Engineer: The target is an HTH arsR-type domain-containing protein from unclassified Elusimicrobiota, possibly just one domain of it.

Target sequence: MQYERIFKALSDKTRLRILYVLLKAGKALCICEIMDALQLAHYNISRHMKDLKVTGLVNEKRVGKFIFYALDDSGNRFIKDIIKAVDSIPGNDFRDDMGRLKKRLSLREDNKCVIGILKNGISK

Starting minibinder: MSHKEDMRLGIQQMIAENESDEDIAFVIRNYMGLIGGDFEVEEFDFTPEQVKTVKRVLKEYLQ

A model of the two together, with the target as the first chain:
Amino acid sequence: MQYERIFKALSDKTRLRILYVLLKAGKALCICEIMDALQLAHYNISRHMKDLKVTGLVNEKRVGKFIFYALDDSGNRFIKDIIKAVDSIPGNDFRDDMGRLKKRLSLREDNKCVIGILKNGISK
Amino acid sequence: MSHKEDMRLGIQQMIAENESDEDIAFVIRNYMGLIGGDFEVEEFDFTPEQVKTVKRVLKEYLQ
């Protein structure tokens, strides 16, 4: 584990926002849910997610053709302490992200992600 | 600013910055996971050179 890469990953506001929503959701999220929460384009979220995955902060899960992400739960002490630090960030900086996430998660059917293009079924 | 248009611009920027085929493949794979389907290169307004790059990435990493 290269600890400097983990700190570099944390030094980006968008990656902090991703980690925060994954942490507070307490479950795996798909890319479309993260896009809705943060109001960011797919390629932007995907690039940041790759950086987070490489550091071991997040894990990828594939369900059918769809991809989900969750925080690492391997029990690594350093990762746990990093997650605790993220958890300590005051929630007011992420209030809008969390509000949009909550609304998006309410669309899940049988606790499964509603996959696809958001709003009007078209991203236009 | 559709997701499709955002994806095109993002891939074009990655190619222009000489990002690796593996990184470009990661972005394309996540887009396929967003739409729940295949990535149809011809549906994007890529240049002929960009089409060649994307097709190489699809063949080598995403089959």

Analyst: All structures and binding effects here are computational predictions, not measurements.

Engineer: The first round is V27I, in the binder's second helix, where valine rests against target Y43. Is that predicted to be beneficial, detrimental or neutral?

Analyst: Beneficial. Isoleucine keeps Y43 and also reaches the target's S46 and R47, so its extra carbon probably fills space that valine leaves open. This variant becomes the parent, the design that further replacements build on.

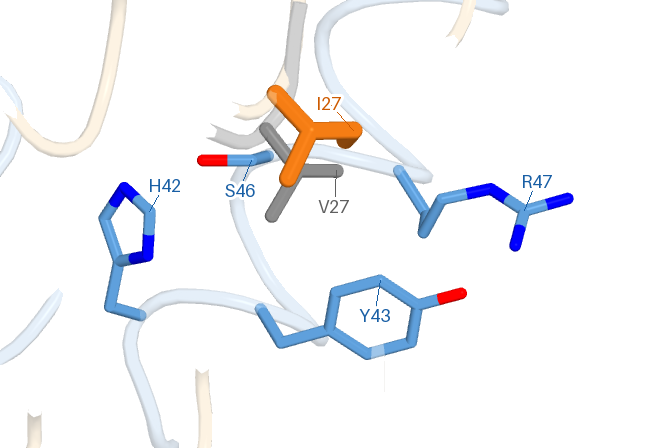
V27I is shown with the old side chain in gray, the new one in orange, and target H42, Y43, S46 and R47 in blue. In every panel, a dashed line is a polar contact in that particular model; only those that persist from model to model count as bonds in the text.

Engineer: In the binder's first helix, M7 now only grazes target H42. What happens to predicted binding with M7T?

Analyst: It improves greatly. Threonine both packs against H42 and hydrogen-bonds to it, and binder D6 gains a bond to that histidine's backbone. A short side chain with a hydroxyl seems to suit this polar ring. The parent takes on M7T.

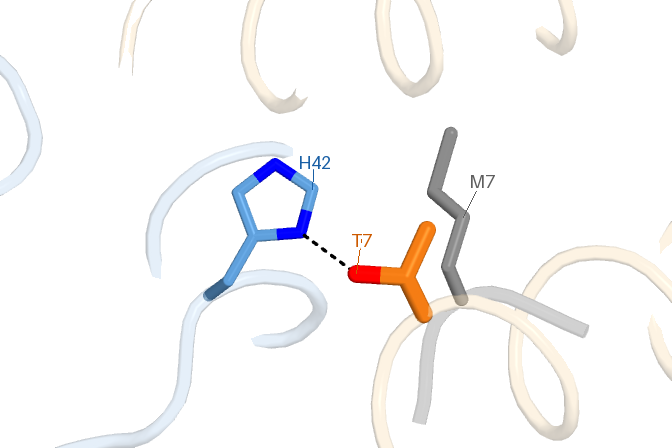
M7T is shown beside target H42.

Engineer: Binder G33, in the second helix, brushes target K65, F66 and I67. Is G33A predicted to be deleterious?

Analyst: No, it is neutral. The added methyl meets I67, while binder N30 loses its packing against target S46, perhaps an even trade. The parent stays as it is.

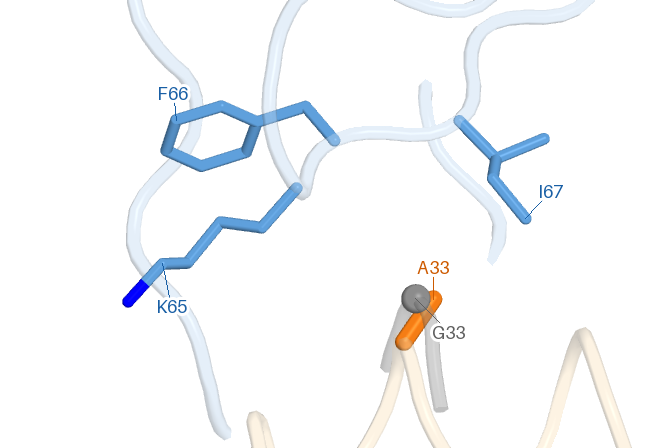
G33A is shown near target K65, F66 and I67.

Engineer: E19, in a binder loop, forms a salt bridge with target R47. Does E19W outperform the parent in the predictions?

Analyst: No, it falls far short. Tryptophan lies against R47 but cannot pair with its positive charge, and packing is apparently a poor substitute.

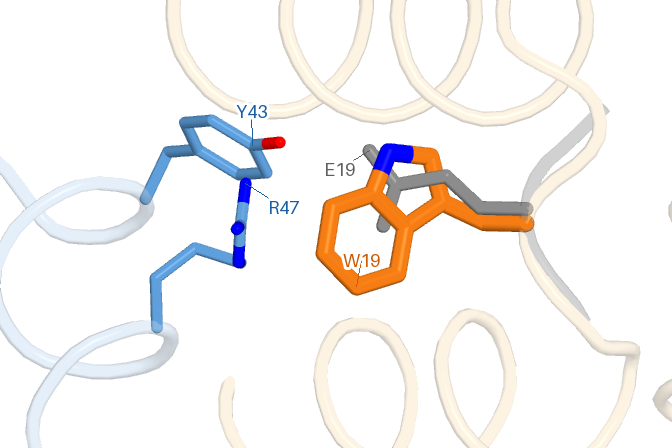
E19W is shown with target Y43 and R47.

Engineer: D6, in the binder's first helix, touches target A41 and hydrogen-bonds to the backbone of H42 and Y43. What is the expected affinity change for D6E?

Analyst: A large decrease. Glutamate packs on A41 and Y43 and keeps the Y43 backbone bond, but loses the one to H42. The charge is unchanged, so the extra length likely puts the carboxylate out of position.

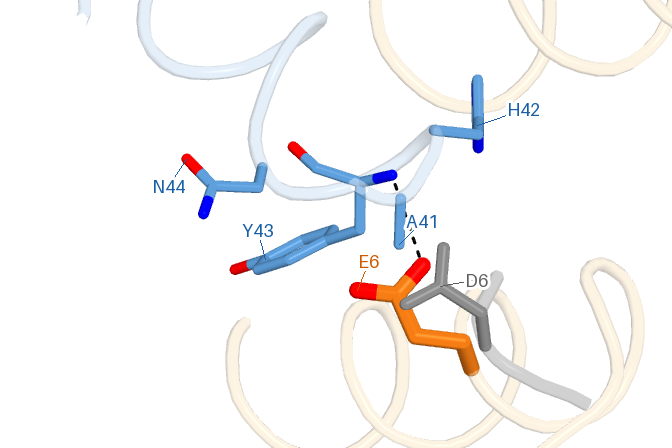
D6E is shown with target A41, H42, Y43 and N44.

Engineer: Take R29F and Y31D together, in the binder's second helix. R29 contacts target I67 near the like-charged R62, while Y31 packs against target H42 and makes a backbone hydrogen bond with it. Is this a stronger or weaker predicted binder than the parent?

Analyst: A much weaker one, with no reliable binding arrangement. Losing the aromatic ring beside H42 might matter, as might losing the arginine, but neither replacement can be singled out.

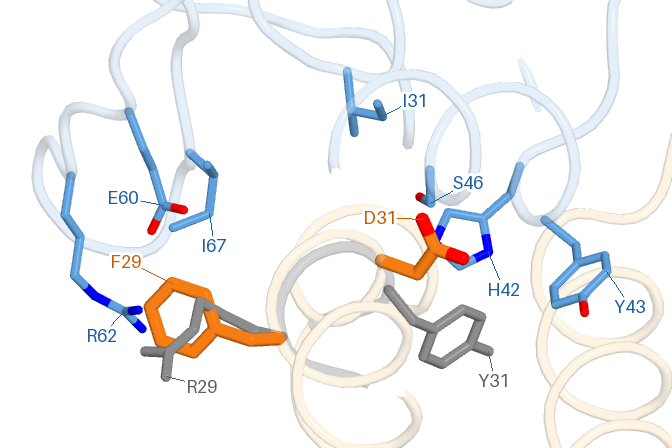
The R29F and Y31D variant is laid onto the parent's pose, with target I31, H42, Y43, S46, E60, R62 and I67.

Engineer: E22, in the binder's second helix, hardly reaches target K50. Which label fits the prediction for E22W: beneficial, detrimental or neutral?

Analyst: Neutral. Tryptophan settles against target K50 and V54, but added contact at what seems to be the rim brings no clear gain. The parent keeps E22.

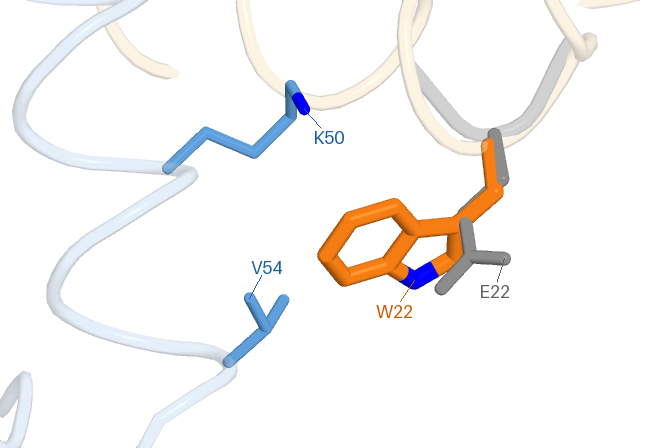
E22W is shown with target K50 and V54.

Engineer: Binder I27 nestles against target Y43, S46 and R47, with a backbone hydrogen bond to H42. How does modelled binding respond to I27Q?

Analyst: It gets much weaker. Glutamine still touches Y43 and R47 and hydrogen-bonds to S46, but binder D6 loses its packing on A41, and T7 its packing on H42. This spot appears to prefer a branched, nonpolar side chain, even when a hydrogen bond is available.

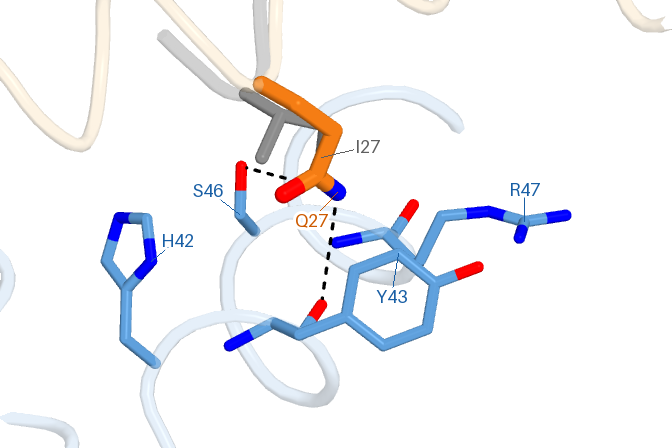
I27Q is shown among target H42, Y43, S46 and R47.

Engineer: H3, early in the binder's first helix, contacts target M35 and K119. Is H3Y expected to harm binding?

Analyst: No, the predicted effect is neutral. Tyrosine keeps M35 and exchanges K119 for L118, suggesting that either ring serves. The parent retains histidine.

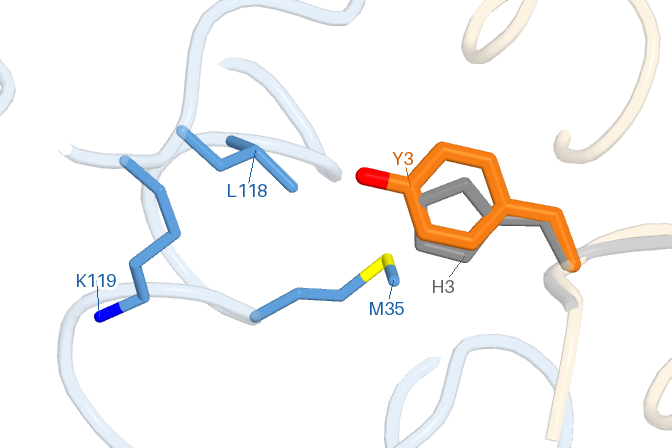
H3Y is shown with target M35, L118 and K119.

Engineer: M14, in the binder's first helix, lies against target Y43 and R47. Is it fair to say M14S is predicted to beat the parent?

Analyst: No, it does far worse, and the complex has no dependable pose. Serine is probably too short and polar to replace methionine's contact with the tyrosine ring and the arginine's long side chain.

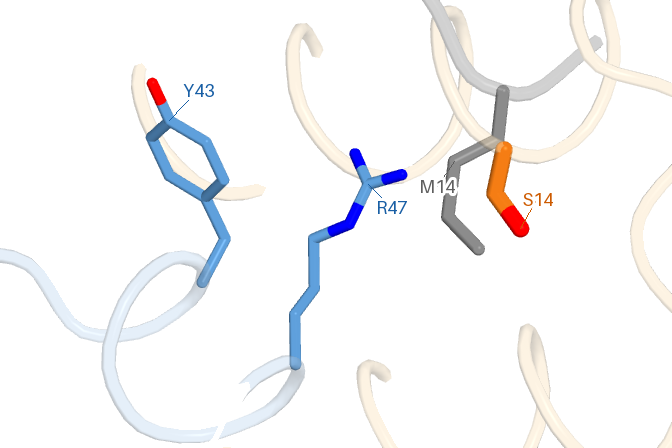
M14S is shown beside target Y43 and R47.

Engineer: N30, in the binder's second helix, hydrogen-bonds to target S46 and Y69 and also packs on S46. What affinity change is expected from N30L?

Analyst: A steep drop, and the binder can no longer be placed with confidence. Leucine is similar in size but cannot bond to those two hydroxyls, which likely leaves them without a partner.

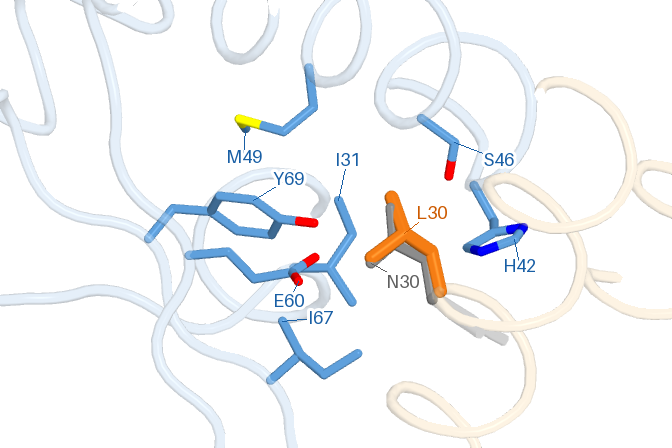
N30L is shown with target I31, H42, S46, M49, E60, I67 and Y69.

Engineer: Binder T7 packs against target H42 and hydrogen-bonds to it. Is T7V modelled as a stronger or weaker binder than the parent?

Analyst: A weaker one. Valine makes only glancing contact with H42, and a new salt bridge from binder D38 to target K65 does not compensate. Since valine has nearly threonine's shape, the hydroxyl looks like the valuable part.

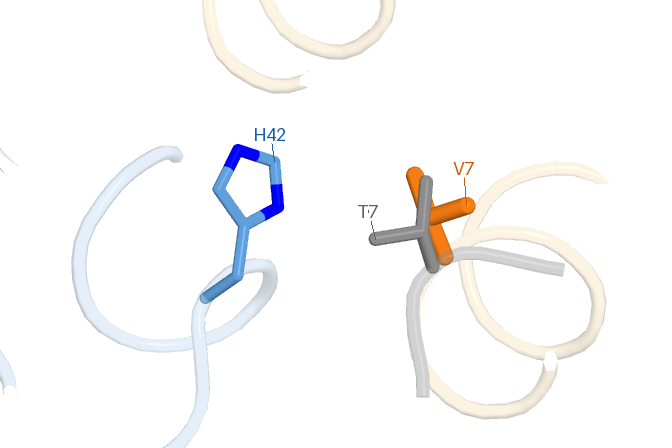
T7V is shown beside target H42.

Engineer: This round combines E19D, at the binder's loop salt bridge to target R47, with G33A, where glycine skims target K65, F66 and I67. Is the prediction beneficial, detrimental or neutral?

Analyst: Beneficial, and both replacements enter the parent. D19 keeps the salt bridge, and A33 packs on I67. G33A alone is neutral on the same background, which points to E19D, by itself or in concert with alanine. The contacts don't reveal why the shorter acid would help.

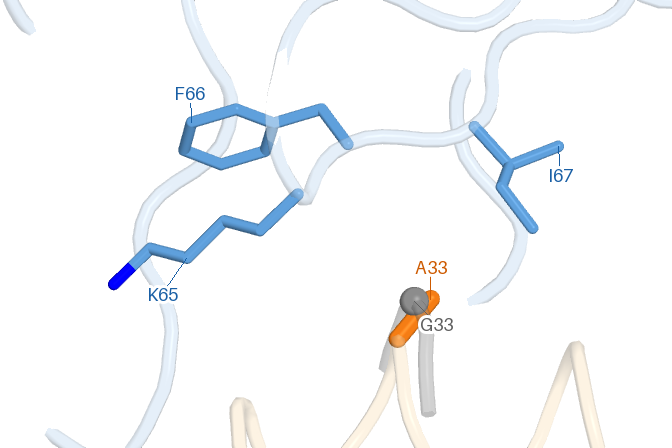
G33A, one of the two replacements, is shown near target K65, F66 and I67.

Engineer: In this parent, T7 still has its hydrogen bond and packing with target H42. What happens to computed binding with T7M?

Analyst: It weakens sharply. Methionine scarcely meets H42, and binder I27 and Y31 also lose contacts with that histidine. Like valine, it lacks the hydroxyl, and its length may disturb the surrounding fit too.

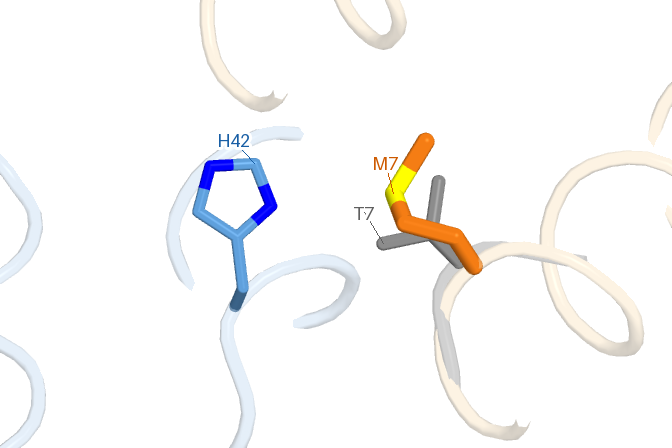
T7M is shown beside target H42.

Engineer: Binder I27 still packs on target Y43, S46 and R47 and has its backbone bond to H42. On this background, is I27Q predicted to be deleterious?

Analyst: Yes, severely. Glutamine hydrogen-bonds to S46 and the Y43 backbone but loses R47, and binder D6, T7 and F26 each give up a packing contact. Polar bonds again seem unable to replace isoleucine's fit.

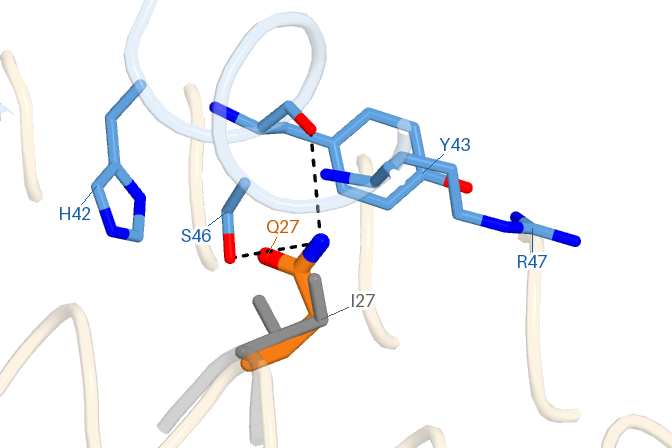
I27Q is shown among target H42, Y43, S46 and R47.

Engineer: Consider M14Y, where the binder's methionine covers target Y43 and R47. Would that variant be expected to outperform the parent?

Analyst: No, it underperforms badly and yields no trustworthy pose. With both small serine and bulky tyrosine faring poorly, the site seems to want methionine's flexible, nonpolar reach.

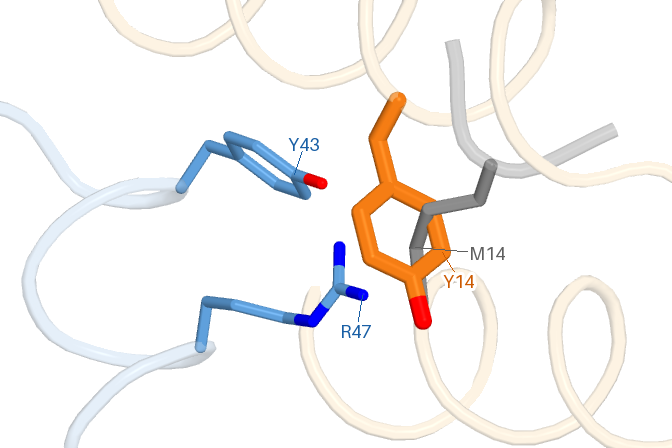
The M14Y variant is laid onto the parent's pose, with target Y43 and R47.

Engineer: F26, in the binder's second helix, sits against target S46, M49, K50 and Y69. How is affinity expected to change with F26G?

Analyst: It falls heavily, and the binder's placement becomes uncertain. Glycine removes the ring that spans this patch, and its flexibility may also destabilize the helix.

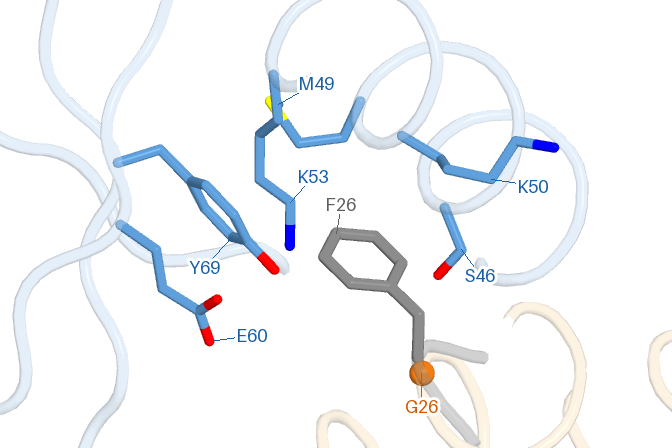
F26G is shown with target S46, M49, K50, K53, E60 and Y69.

Engineer: Binder D6 still touches target A41 and bonds to the H42 and Y43 backbone. Does D6E make the current parent a stronger or weaker binder in the predictions?

Analyst: A far weaker one. Glutamate packs on A41 and Y43 and now bonds to the backbone of Y43 and N44, again missing H42. Which backbone groups the acid reaches appears to matter more than simply making bonds.

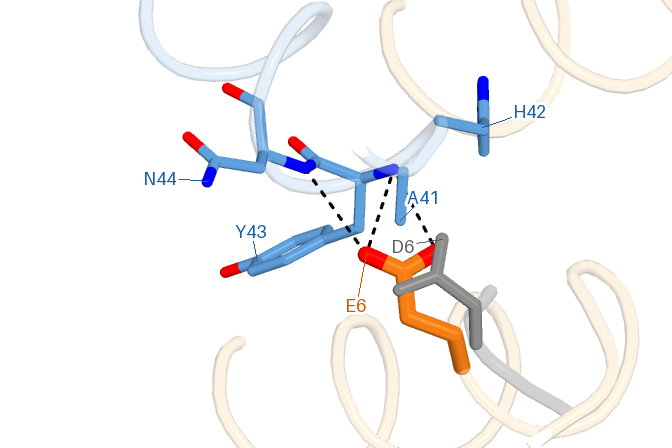
D6E is shown with target A41, H42, Y43 and N44.

Engineer: Now pair D6L with Y31H. Binder D6 holds the target backbone at H42 and Y43 and touches A41, while Y31 has its packing and backbone bond with H42. Is the predicted effect beneficial, detrimental or neutral?

Analyst: Strongly detrimental, with no convincing pose. Leucine cannot make aspartate's hydrogen bonds, and histidine offers a smaller, more polar ring than tyrosine. Either or both could be responsible.

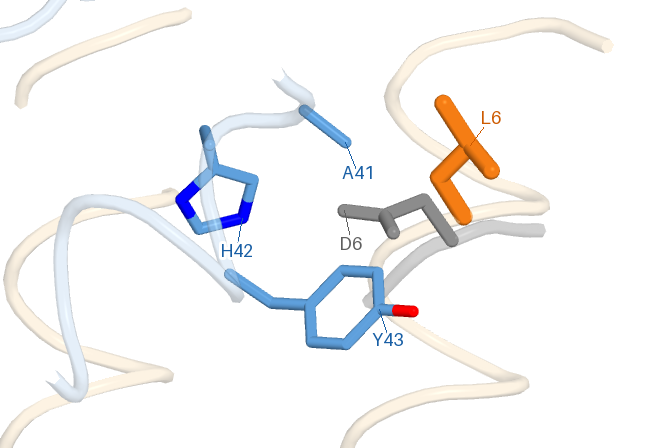
D6L, one of the two replacements, is shown with target A41, H42 and Y43.

Engineer: Which design comes out best overall?

Analyst: The one carrying M7T, E19D, V27I and G33A. It is predicted to bind far better than the starting design, with a confidently modelled interface.

Its sequence: MSHKEDTRLGIQQMIAENDSDEDIAFIIRNYMALIGGDFEVEEFDFTPEQVKTVKRVLKEYLQ

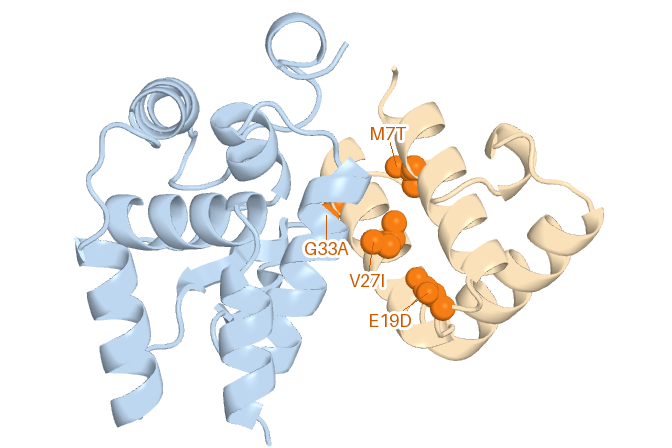
The final complex shows the target in pale blue, the binder in pale orange, and side chains that differ from the start as orange spheres.

Engineer: So what does this target want from a binder?

Analyst: The predictions favor a close fit along the target helix running from H42 through K50. On the binder, that means aspartate at 6 for the H42 and Y43 backbone, threonine at 7 for the H42 ring, and asparagine at 30 for Y69. The favored nonpolar contacts are flexible methionine at 14 against Y43 and R47, isoleucine at 27 against Y43, S46 and R47, and phenylalanine at 26 across S46, M49, K50 and Y69. An acid at 19 pairs with R47, with aspartate preferred, at least alongside A33.

Positions 3, 22 and 33 tolerate the replacements tried, while 29 and 31 are never changed alone, so their individual roles remain open. The predictions argue against lengthening D6, replacing the polar partners at 7, 19 or 30 with hydrophobic ones, putting glutamine at 27, stripping the ring from 26, or making 14 much smaller or bulkier.